Researcher: The target is the immunity factor for TNT, from Mycobacterium.

Target sequence: MTSGIQLSQRLEEWAKLADYTLTPSSSTRDGRPIFWSGLGESRLFVGKKPDGWLVITDSDRMESEWFVLAAPSIDTIEKYLFGKFGMYIRGTRNLPRIGVPVSAGDQHSDFNIETREYEGVERFALVAPDGSAIAVGSADKITATADLKKLALYLNATIDQIEASMLDPDGKPLFERR

Starting minibinder: MEEEILALLKDFDVDAVEGRQLVKVAGDDSKDEFFEGVANFVRQYDKDHGIAKDEAQREEFERRLREIFQ

Computed backbone of the complex, before any changes:
Amino acid sequence: MTSGIQLSQRLEEWAKLADYTLTPSSSTRDGRPIFWSGLGESRLFVGKKPDGWLVITDSDRMESEWFVLAAPSIDTIEKYLFGKFGMYIRGTRNLPRIGVPVSAGDQHSDFNIETREYEGVERFALVAPDGSAIAVGSADKITATADLKKLALYLNATIDQIEASMLDPDGKPLFERR
Amino acid sequence: MEEEILALLKDFDVDAVEGRQLVKVAGDDSKDEFFEGVANFVRQYDKDHGIAKDEAQREEFERRLREIFQ
């Protein structure tokens, strides 16, 4: 049986622009979807845990997977990946560098970054006003904060806006030029 | 120490805005946590922006970063 994780065709086509090819049902024991970089030097796995959460892991050069992000909603996973591949697309096209707006960097909409334990590991999480974790990221504060600040922008945007932002030289509307 | 970190990051293609945010987030992290966090951040930053570094460049970055923390 496949993993039961259905990623959108729109995301698959977007990933191709970033030189990633989707294998929708891999040879892993659970048949997880995998995005492979052009020469196979990077693999992004999308898996499902018993708690129903979806988890992105990464592996460089066929080494052991490391944790990237977990979230209870496929929509969150898709928006994160649209952002991640969007940055890769910018690099491929030599577009100007962009970053989270300085005015928004310490003042997200209603989200906060807090610690949460996930599968026995204390990690940094993006937390909604009601206290629920929207996503859980790295145990490394610096890496997690950078990732989760970007995710917060994506969650307040449509897929159309994420794509448009990544193709805009100044990163508008979500980002600002650096 | 912040000035040295920002100068190093600039030499390795990380802009000052990102560098200042990184230092602010690090806060009171131990030297080992800060070293690992900065190294991980730059590795991901390079990947996100299509910046290719060879082994010598990566070793030089880590060497200079360790010197700042000595």

Modeller: All structures and binding outcomes here are computed predictions, with no experiment behind them.

Researcher: Tell me whether the binder mutations Asp13→Asn and Val25→Thr affect binding.

Modeller: They don't appear to: predicted binding is about the same, so the starting design stays. Loop residue 13 hydrogen-bonds to target Arg97 through the backbone, which needs no charge. In helix 2, threonine is branched like valine and keeps the backbone hydrogen bond to target Lys141 and the packing against Lys141, Ile142 and Thr145.

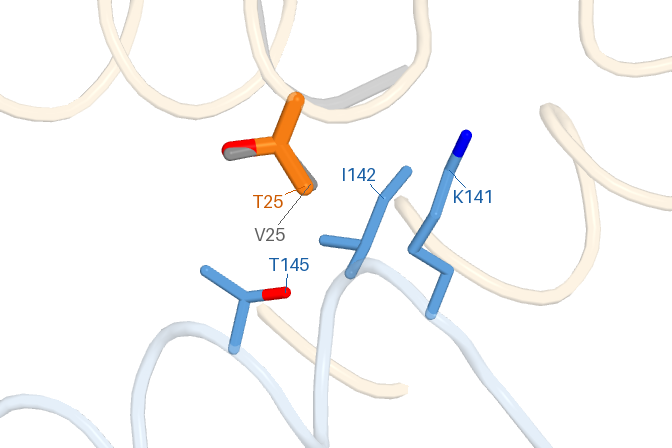
Val25→Thr beside target Lys141, Ile142 and Thr145, with the old side chain gray, the new one orange and target residues blue. Each close-up shows one of several predicted models, with close polar atoms joined by dashes; some don't hold up in repeat predictions, and the text doesn't count them.

Researcher: Does the variant with Val17→Gln and Ile51→Lys bind more tightly than the starting design?

Modeller: No, it is predicted to bind far less tightly. In helix 2, Gln17 keeps valine's contact with target Arg178 and also reaches Val102. Loop residue Ile51 rests against target Arg97, whereas lysine only grazes it. Placing a positive charge near arginine may be unfavorable, though either mutation could be responsible.

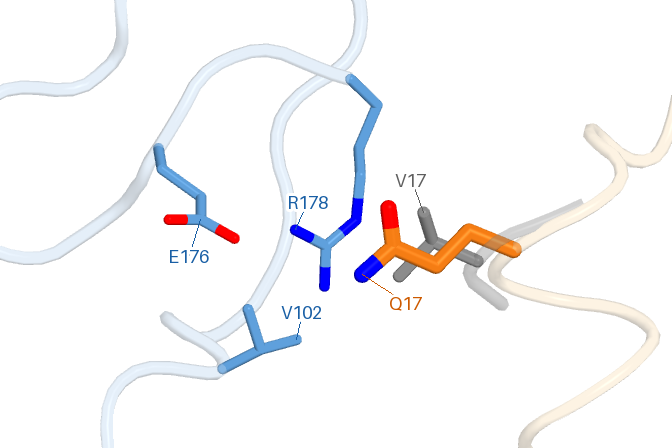
Val17→Gln with target Val102, Glu176 and Arg178.

Researcher: Is Val14→Gly with Val17→Ala an upgrade or a downgrade?

Modeller: A large predicted downgrade. Originally, loop residue Val14 brushes target Arg97 and Val17 lies against target Arg178. The variant cannot be placed reliably, so its contacts are unknown. Trimming both valines may remove packing and loosen the approach to helix 2.

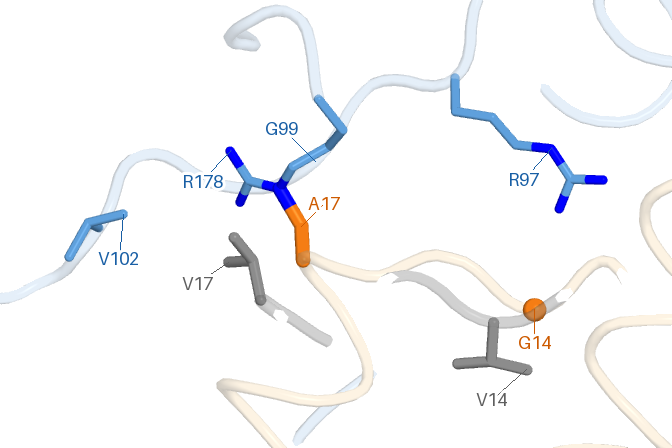
Val14→Gly and Val17→Ala with target Arg97, Gly99, Val102 and Arg178.

Researcher: Would Glu18→Asp with Asp54→Asn be worth keeping?

Modeller: Yes, predicted binding improves, and this becomes the best design so far. In helix 2, Asp18 retains glutamate's salt bridge to target Arg178 and now packs against it too, while binder Asp13 gains a salt bridge to target Arg97. Loop residue 54 has no lasting target contact in either form. The shorter acid may fit more snugly, but the two mutations aren't tested separately.

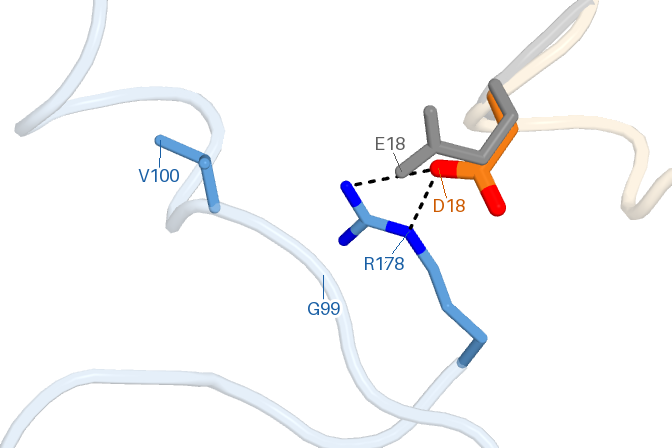
Glu18→Asp with target Gly99, Val100 and Arg178.

Researcher: Is that design expected to keep, gain or lose binding with Glu4→Gln and Asp13→Asn?

Modeller: It is likely to keep it, and neither mutation is adopted. Residue 4, in helix 1, has no stable target contact before or after. Asn13 retains the backbone bond to target Arg97 and replaces the salt bridge with a hydrogen bond, while binder Gln44 gains one to target Tyr88. The charge at 13 seems dispensable.

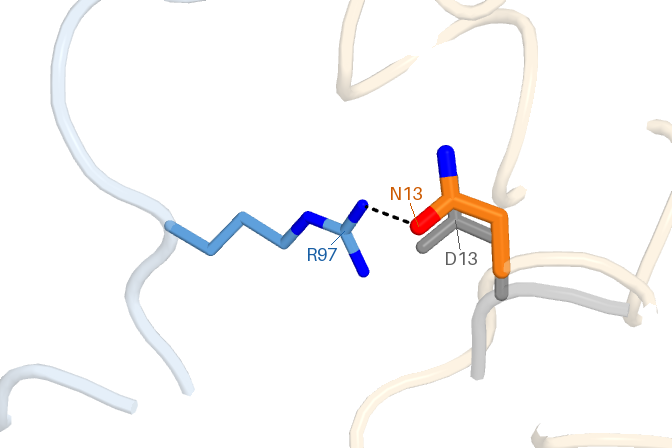
Asp13→Asn beside target Arg97.

Researcher: Tell me whether Val17→Phe with Gly37→Val affects binding.

Modeller: It seems to: predicted binding weakens sharply. In the best design so far, Val17 meets target Arg178, and Gly37, in helix 3, skims target Asp140, Ile142 and Thr143. The variant has no dependable bound arrangement. Both replacements add bulk, so crowding is possible, but there are no new contacts to confirm it.

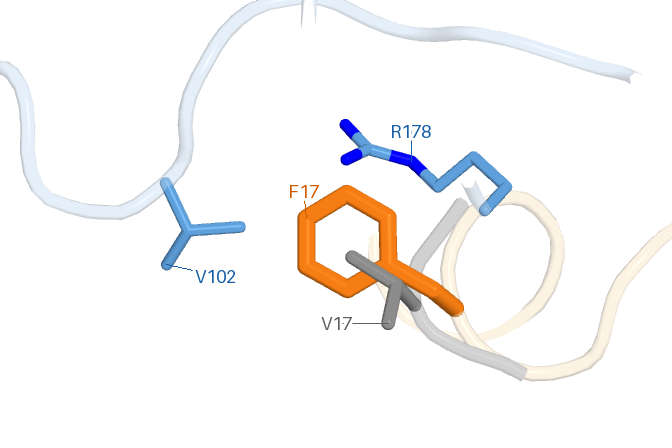
Val17→Phe with target Val102 and Arg178.

Researcher: Does the variant with Lys47→Leu and Asp48→Tyr bind more tightly than the best design so far?

Modeller: No, far less tightly in the prediction, which leaves its position on the target uncertain. In helix 3, Lys47 forms salt bridges with target Asp58 and Asp60, hydrogen-bonds to Ser42 and lies against Tyr88. Its neighbor Asp48 pairs with target Lys150. Leucine and tyrosine are uncharged, so losing those complementary charges is a plausible cause.

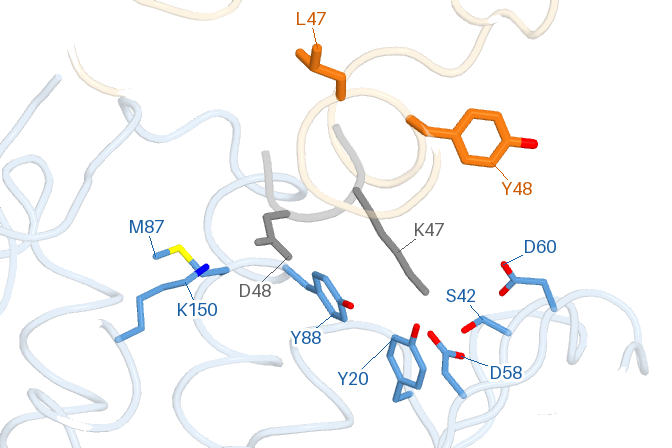
Lys47→Leu and Asp48→Tyr, laid onto the earlier design's pose, with target Ser42, Asp58, Asp60, Tyr88 and Lys150.

Researcher: Is Gly37→Asn with Asp48→Ile an upgrade or a downgrade?

Modeller: A steep downgrade in modelled binding. The binder shifts, and Asn37 lacks even glycine's light contacts. Ile48 meets target Thr143 and Asp147, with a backbone hydrogen bond to Lys150 replacing the salt bridge. Binder Asp13 loses its salt bridge to target Arg97, and binder Val17 and Asp18 stop packing against target Arg178, so the disturbance extends beyond the mutated sites.

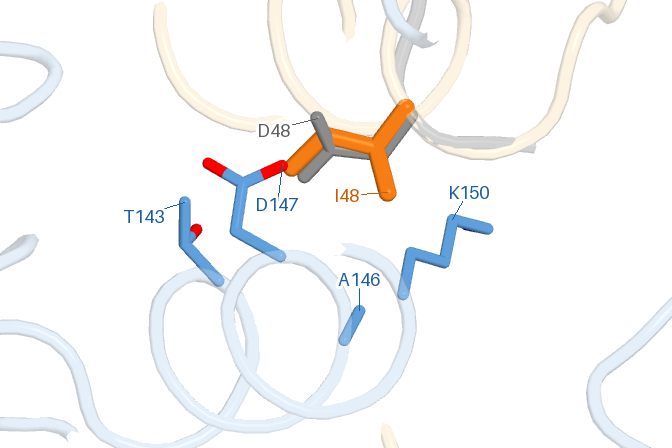
Asp48→Ile, with the old binder laid onto the new pose, near target Thr143, Ala146, Asp147 and Lys150.

Researcher: Would Phe34→Trp with Asp48→Ala be worth keeping?

Modeller: No, predicted binding declines. In helix 3, Phe34 sits against target Ile142, which the larger tryptophan hardly contacts. Ala48 gives up the salt bridge to target Lys150 and only brushes Met87, Tyr88 and Gly91. Binder Asn40 gains a hydrogen bond to target Thr143, but contacts with target Arg97 and Arg178 thin out. Both mutations could contribute.

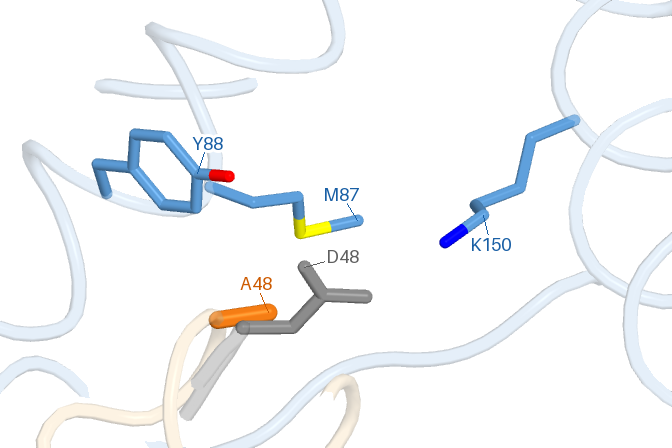
Asp48→Ala with target Met87, Tyr88 and Lys150.

Researcher: Should Gly37→Asn with Gly50→Gln keep, gain or lose binding?

Modeller: It is likely to lose a great deal. Where the glycines make only glancing contact, Asn37 packs against target Asp140 and Ile142, and loop residue Gln50 against target Gly91. Target Arg178 gains a salt bridge from binder Asp15 and loses packing from Asp18. These contacts don't explain the drop; glycine's small size or backbone freedom may matter at either site.

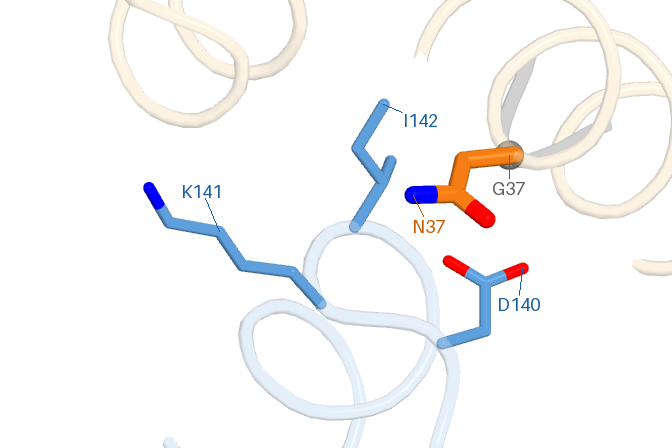
Gly37→Asn with target Asp140, Lys141 and Ile142.

Researcher: Tell me whether Lys24→Glu with Val25→Thr affects binding.

Modeller: It doesn't appear to in the prediction, so the pair is set aside. Lys24, in helix 2, pairs with target Asp106 in the starting design, but has no steady partner in the best design so far, and neither does glutamate. Thr25 keeps valine's contacts with target Lys141 and Thr145, though not Ile142.

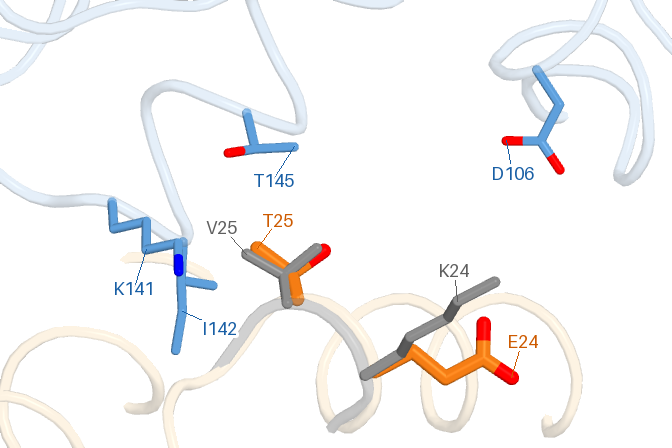
Lys24→Glu and Val25→Thr with target Asp106, Lys141, Ile142 and Thr145.

Researcher: Does Val25→Thr with Asp29→Leu give tighter binding than the best design so far?

Modeller: Yes, predicted binding is tighter, and both mutations carry forward. Thr25 makes the same contacts as valine. Loop residue Asp29 scarcely reaches target Lys141 and Ile142, whereas leucine packs against both. A nonpolar side chain plausibly suits isoleucine and the hydrocarbon stretch of lysine. That fits the earlier neutral variants containing Thr25, although Leu29 isn't tested alone.

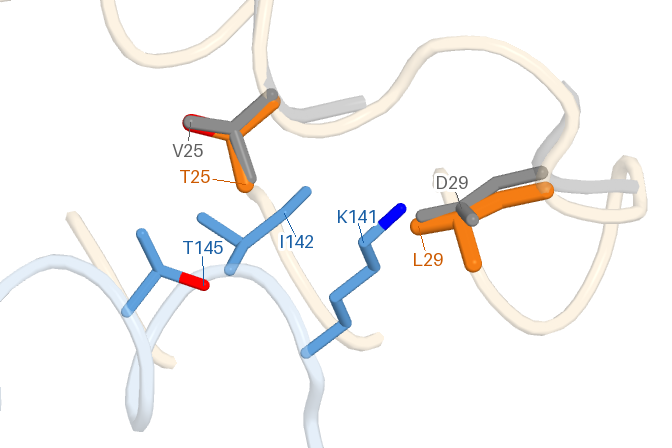
Val25→Thr and Asp29→Leu with target Lys141, Ile142 and Thr145.

Researcher: On that design, is Phe41→Tyr with His49→Phe an upgrade or a downgrade?

Modeller: A major predicted downgrade. Both sit in helix 3. Tyr41 keeps phenylalanine's packing against target Ile142 and Ala146, while residue 49 trades packing against target Arg97 for a backbone hydrogen bond. Binder Asp48 gains contact with target Met87, but binder Tyr45 loses both its hydrogen bond and its packing with Arg97, which may contribute to the decline.

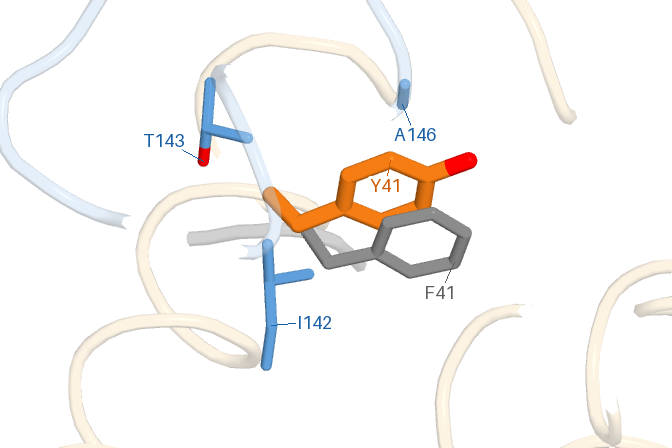
Phe41→Tyr with target Ile142, Thr143 and Ala146.

Researcher: Would Asp13→Asn with His49→Phe be worth keeping?

Modeller: Not especially; computed binding barely changes. Here Phe49 lies against target Arg97 as histidine does, and Asn13 keeps the backbone bond to it without the salt bridge. Binder Gln44 gains a hydrogen bond to target Tyr88, while binder Ala26, Tyr45 and Lys47 each lose a contact. Phenylalanine at 49 therefore seems tolerable in this pairing.

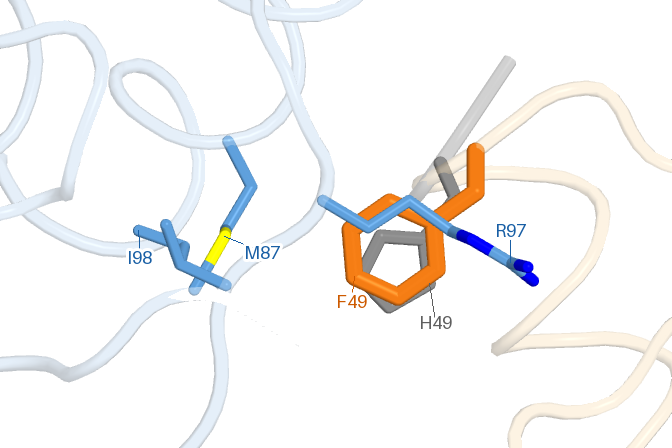
His49→Phe with target Met87, Arg97 and Ile98.

Researcher: Is Phe41→Tyr with Glu62→Met expected to keep, gain or lose binding?

Modeller: It is likely to lose binding. Residue 62, in helix 4, has no persistent target contact either way, and Tyr41 still meets target Ile142 and Ala146. However, binder Asp48 switches from target Lys150 to Lys84 and the Tyr88 backbone, and binder Lys47 and His49 lose packing. Both Tyr41 variants fare worse, suggesting that a hydroxyl suits this nonpolar patch poorly, though neither isolates it.

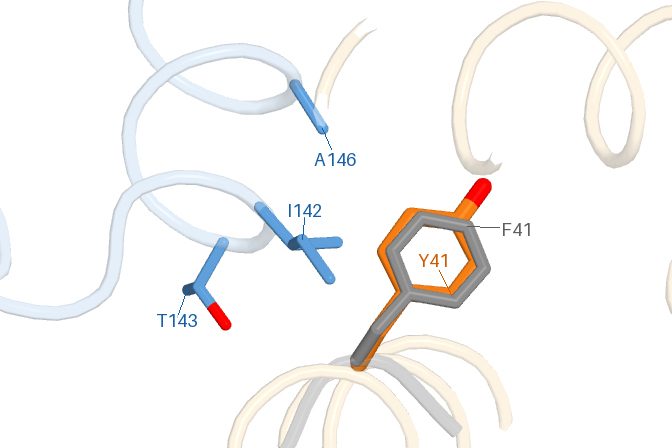
Phe41→Tyr beside target Ile142, Thr143 and Ala146.

Researcher: Tell me whether Asp13→Leu with Asp28→Leu affects binding.

Modeller: It seems to: predicted binding falls greatly. Beforehand, Asp13 holds target Arg97 by a backbone bond and a salt bridge, and loop residue Asp28 just grazes target Lys141. No trustworthy placement emerges for the variant. Since asparagine is tolerated at 13, lost charge there is an unlikely full explanation; one or both loop positions may need a polar residue.

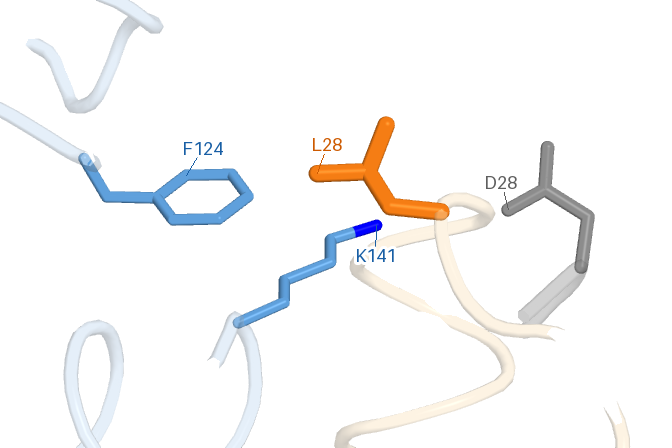
Asp28→Leu, laid onto the earlier design's pose, with target Phe124 and Lys141.

Researcher: Does the variant with Val17→His and Asn40→Tyr bind more tightly than the best design so far?

Modeller: No, it is expected to bind far less tightly. His17 keeps valine's packing against target Arg178, adds a hydrogen bond to it and reaches Val102. In helix 3, Tyr40 exchanges asparagine's hydrogen bond to target Asp140 for packing against Thr143. Binder Asp18 and Thr25 lose some packing, and binder Tyr45 loses its hydrogen bond to target Arg97. The larger side chains may disturb the surrounding fit.

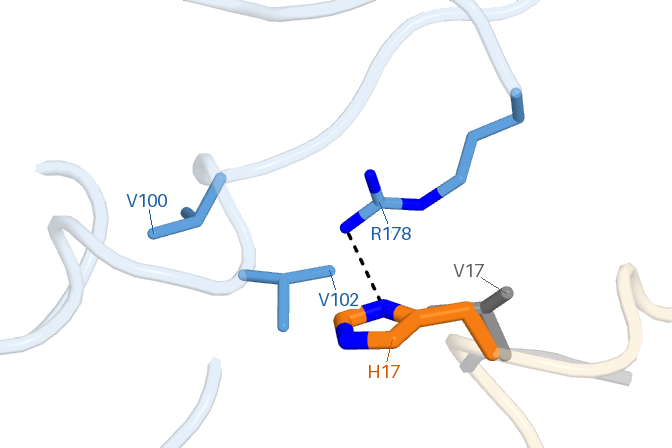
Val17→His with target Val100, Val102 and Arg178.

Researcher: Which design is best overall?

Modeller: The one carrying Glu18→Asp, Val25→Thr, Asp29→Leu and Asp54→Asn. Its interface is modelled with confidence, and its predicted binding is far better than the starting design's.

Final sequence: MEEEILALLKDFDVDAVDGRQLVKTAGDLSKDEFFEGVANFVRQYDKDHGIAKNEAQREEFERRLREIFQ

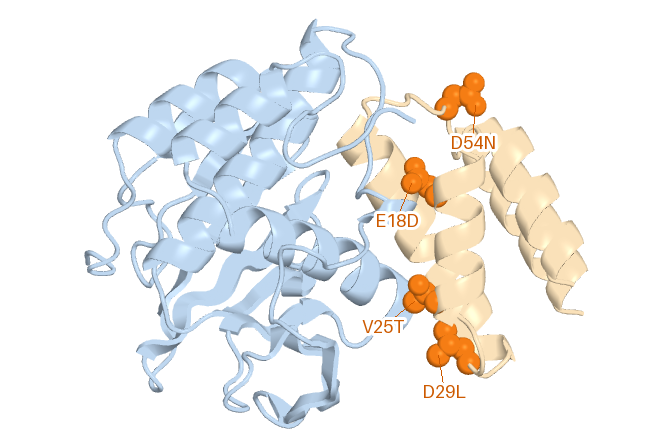
The final complex, with the target pale blue, the binder pale orange and side chains that differ from the start as orange spheres.

Researcher: What does this target want from a binder?

Modeller: The predictions favor nonpolar cover over target Ile142, supplied by binder Leu22, Ala26, Leu29, Phe34 and Phe41, with valine or threonine at 25. Around that patch they favor matched charges: binder Lys47 with target Asp58 and Asp60, binder Asp48 with target Lys150, and binder Asp18 with target Arg178, which binder Asp15 and Val17 also touch. Binder Asn40 hydrogen-bonds to target Asp140. Target Arg97 is held by binder Tyr45, a ring at 49, and aspartate or asparagine at 13.

They disfavor binder variants that replace Val17, enlarge Gly37, add a hydroxyl to Phe41 or remove the charges at 47 and 48. Every mutation comes paired with another, so these warnings are inferences about individual positions. Extra contacts alone don't ensure better predicted binding: both improving variants add packing while preserving the existing salt bridges and hydrogen bonds.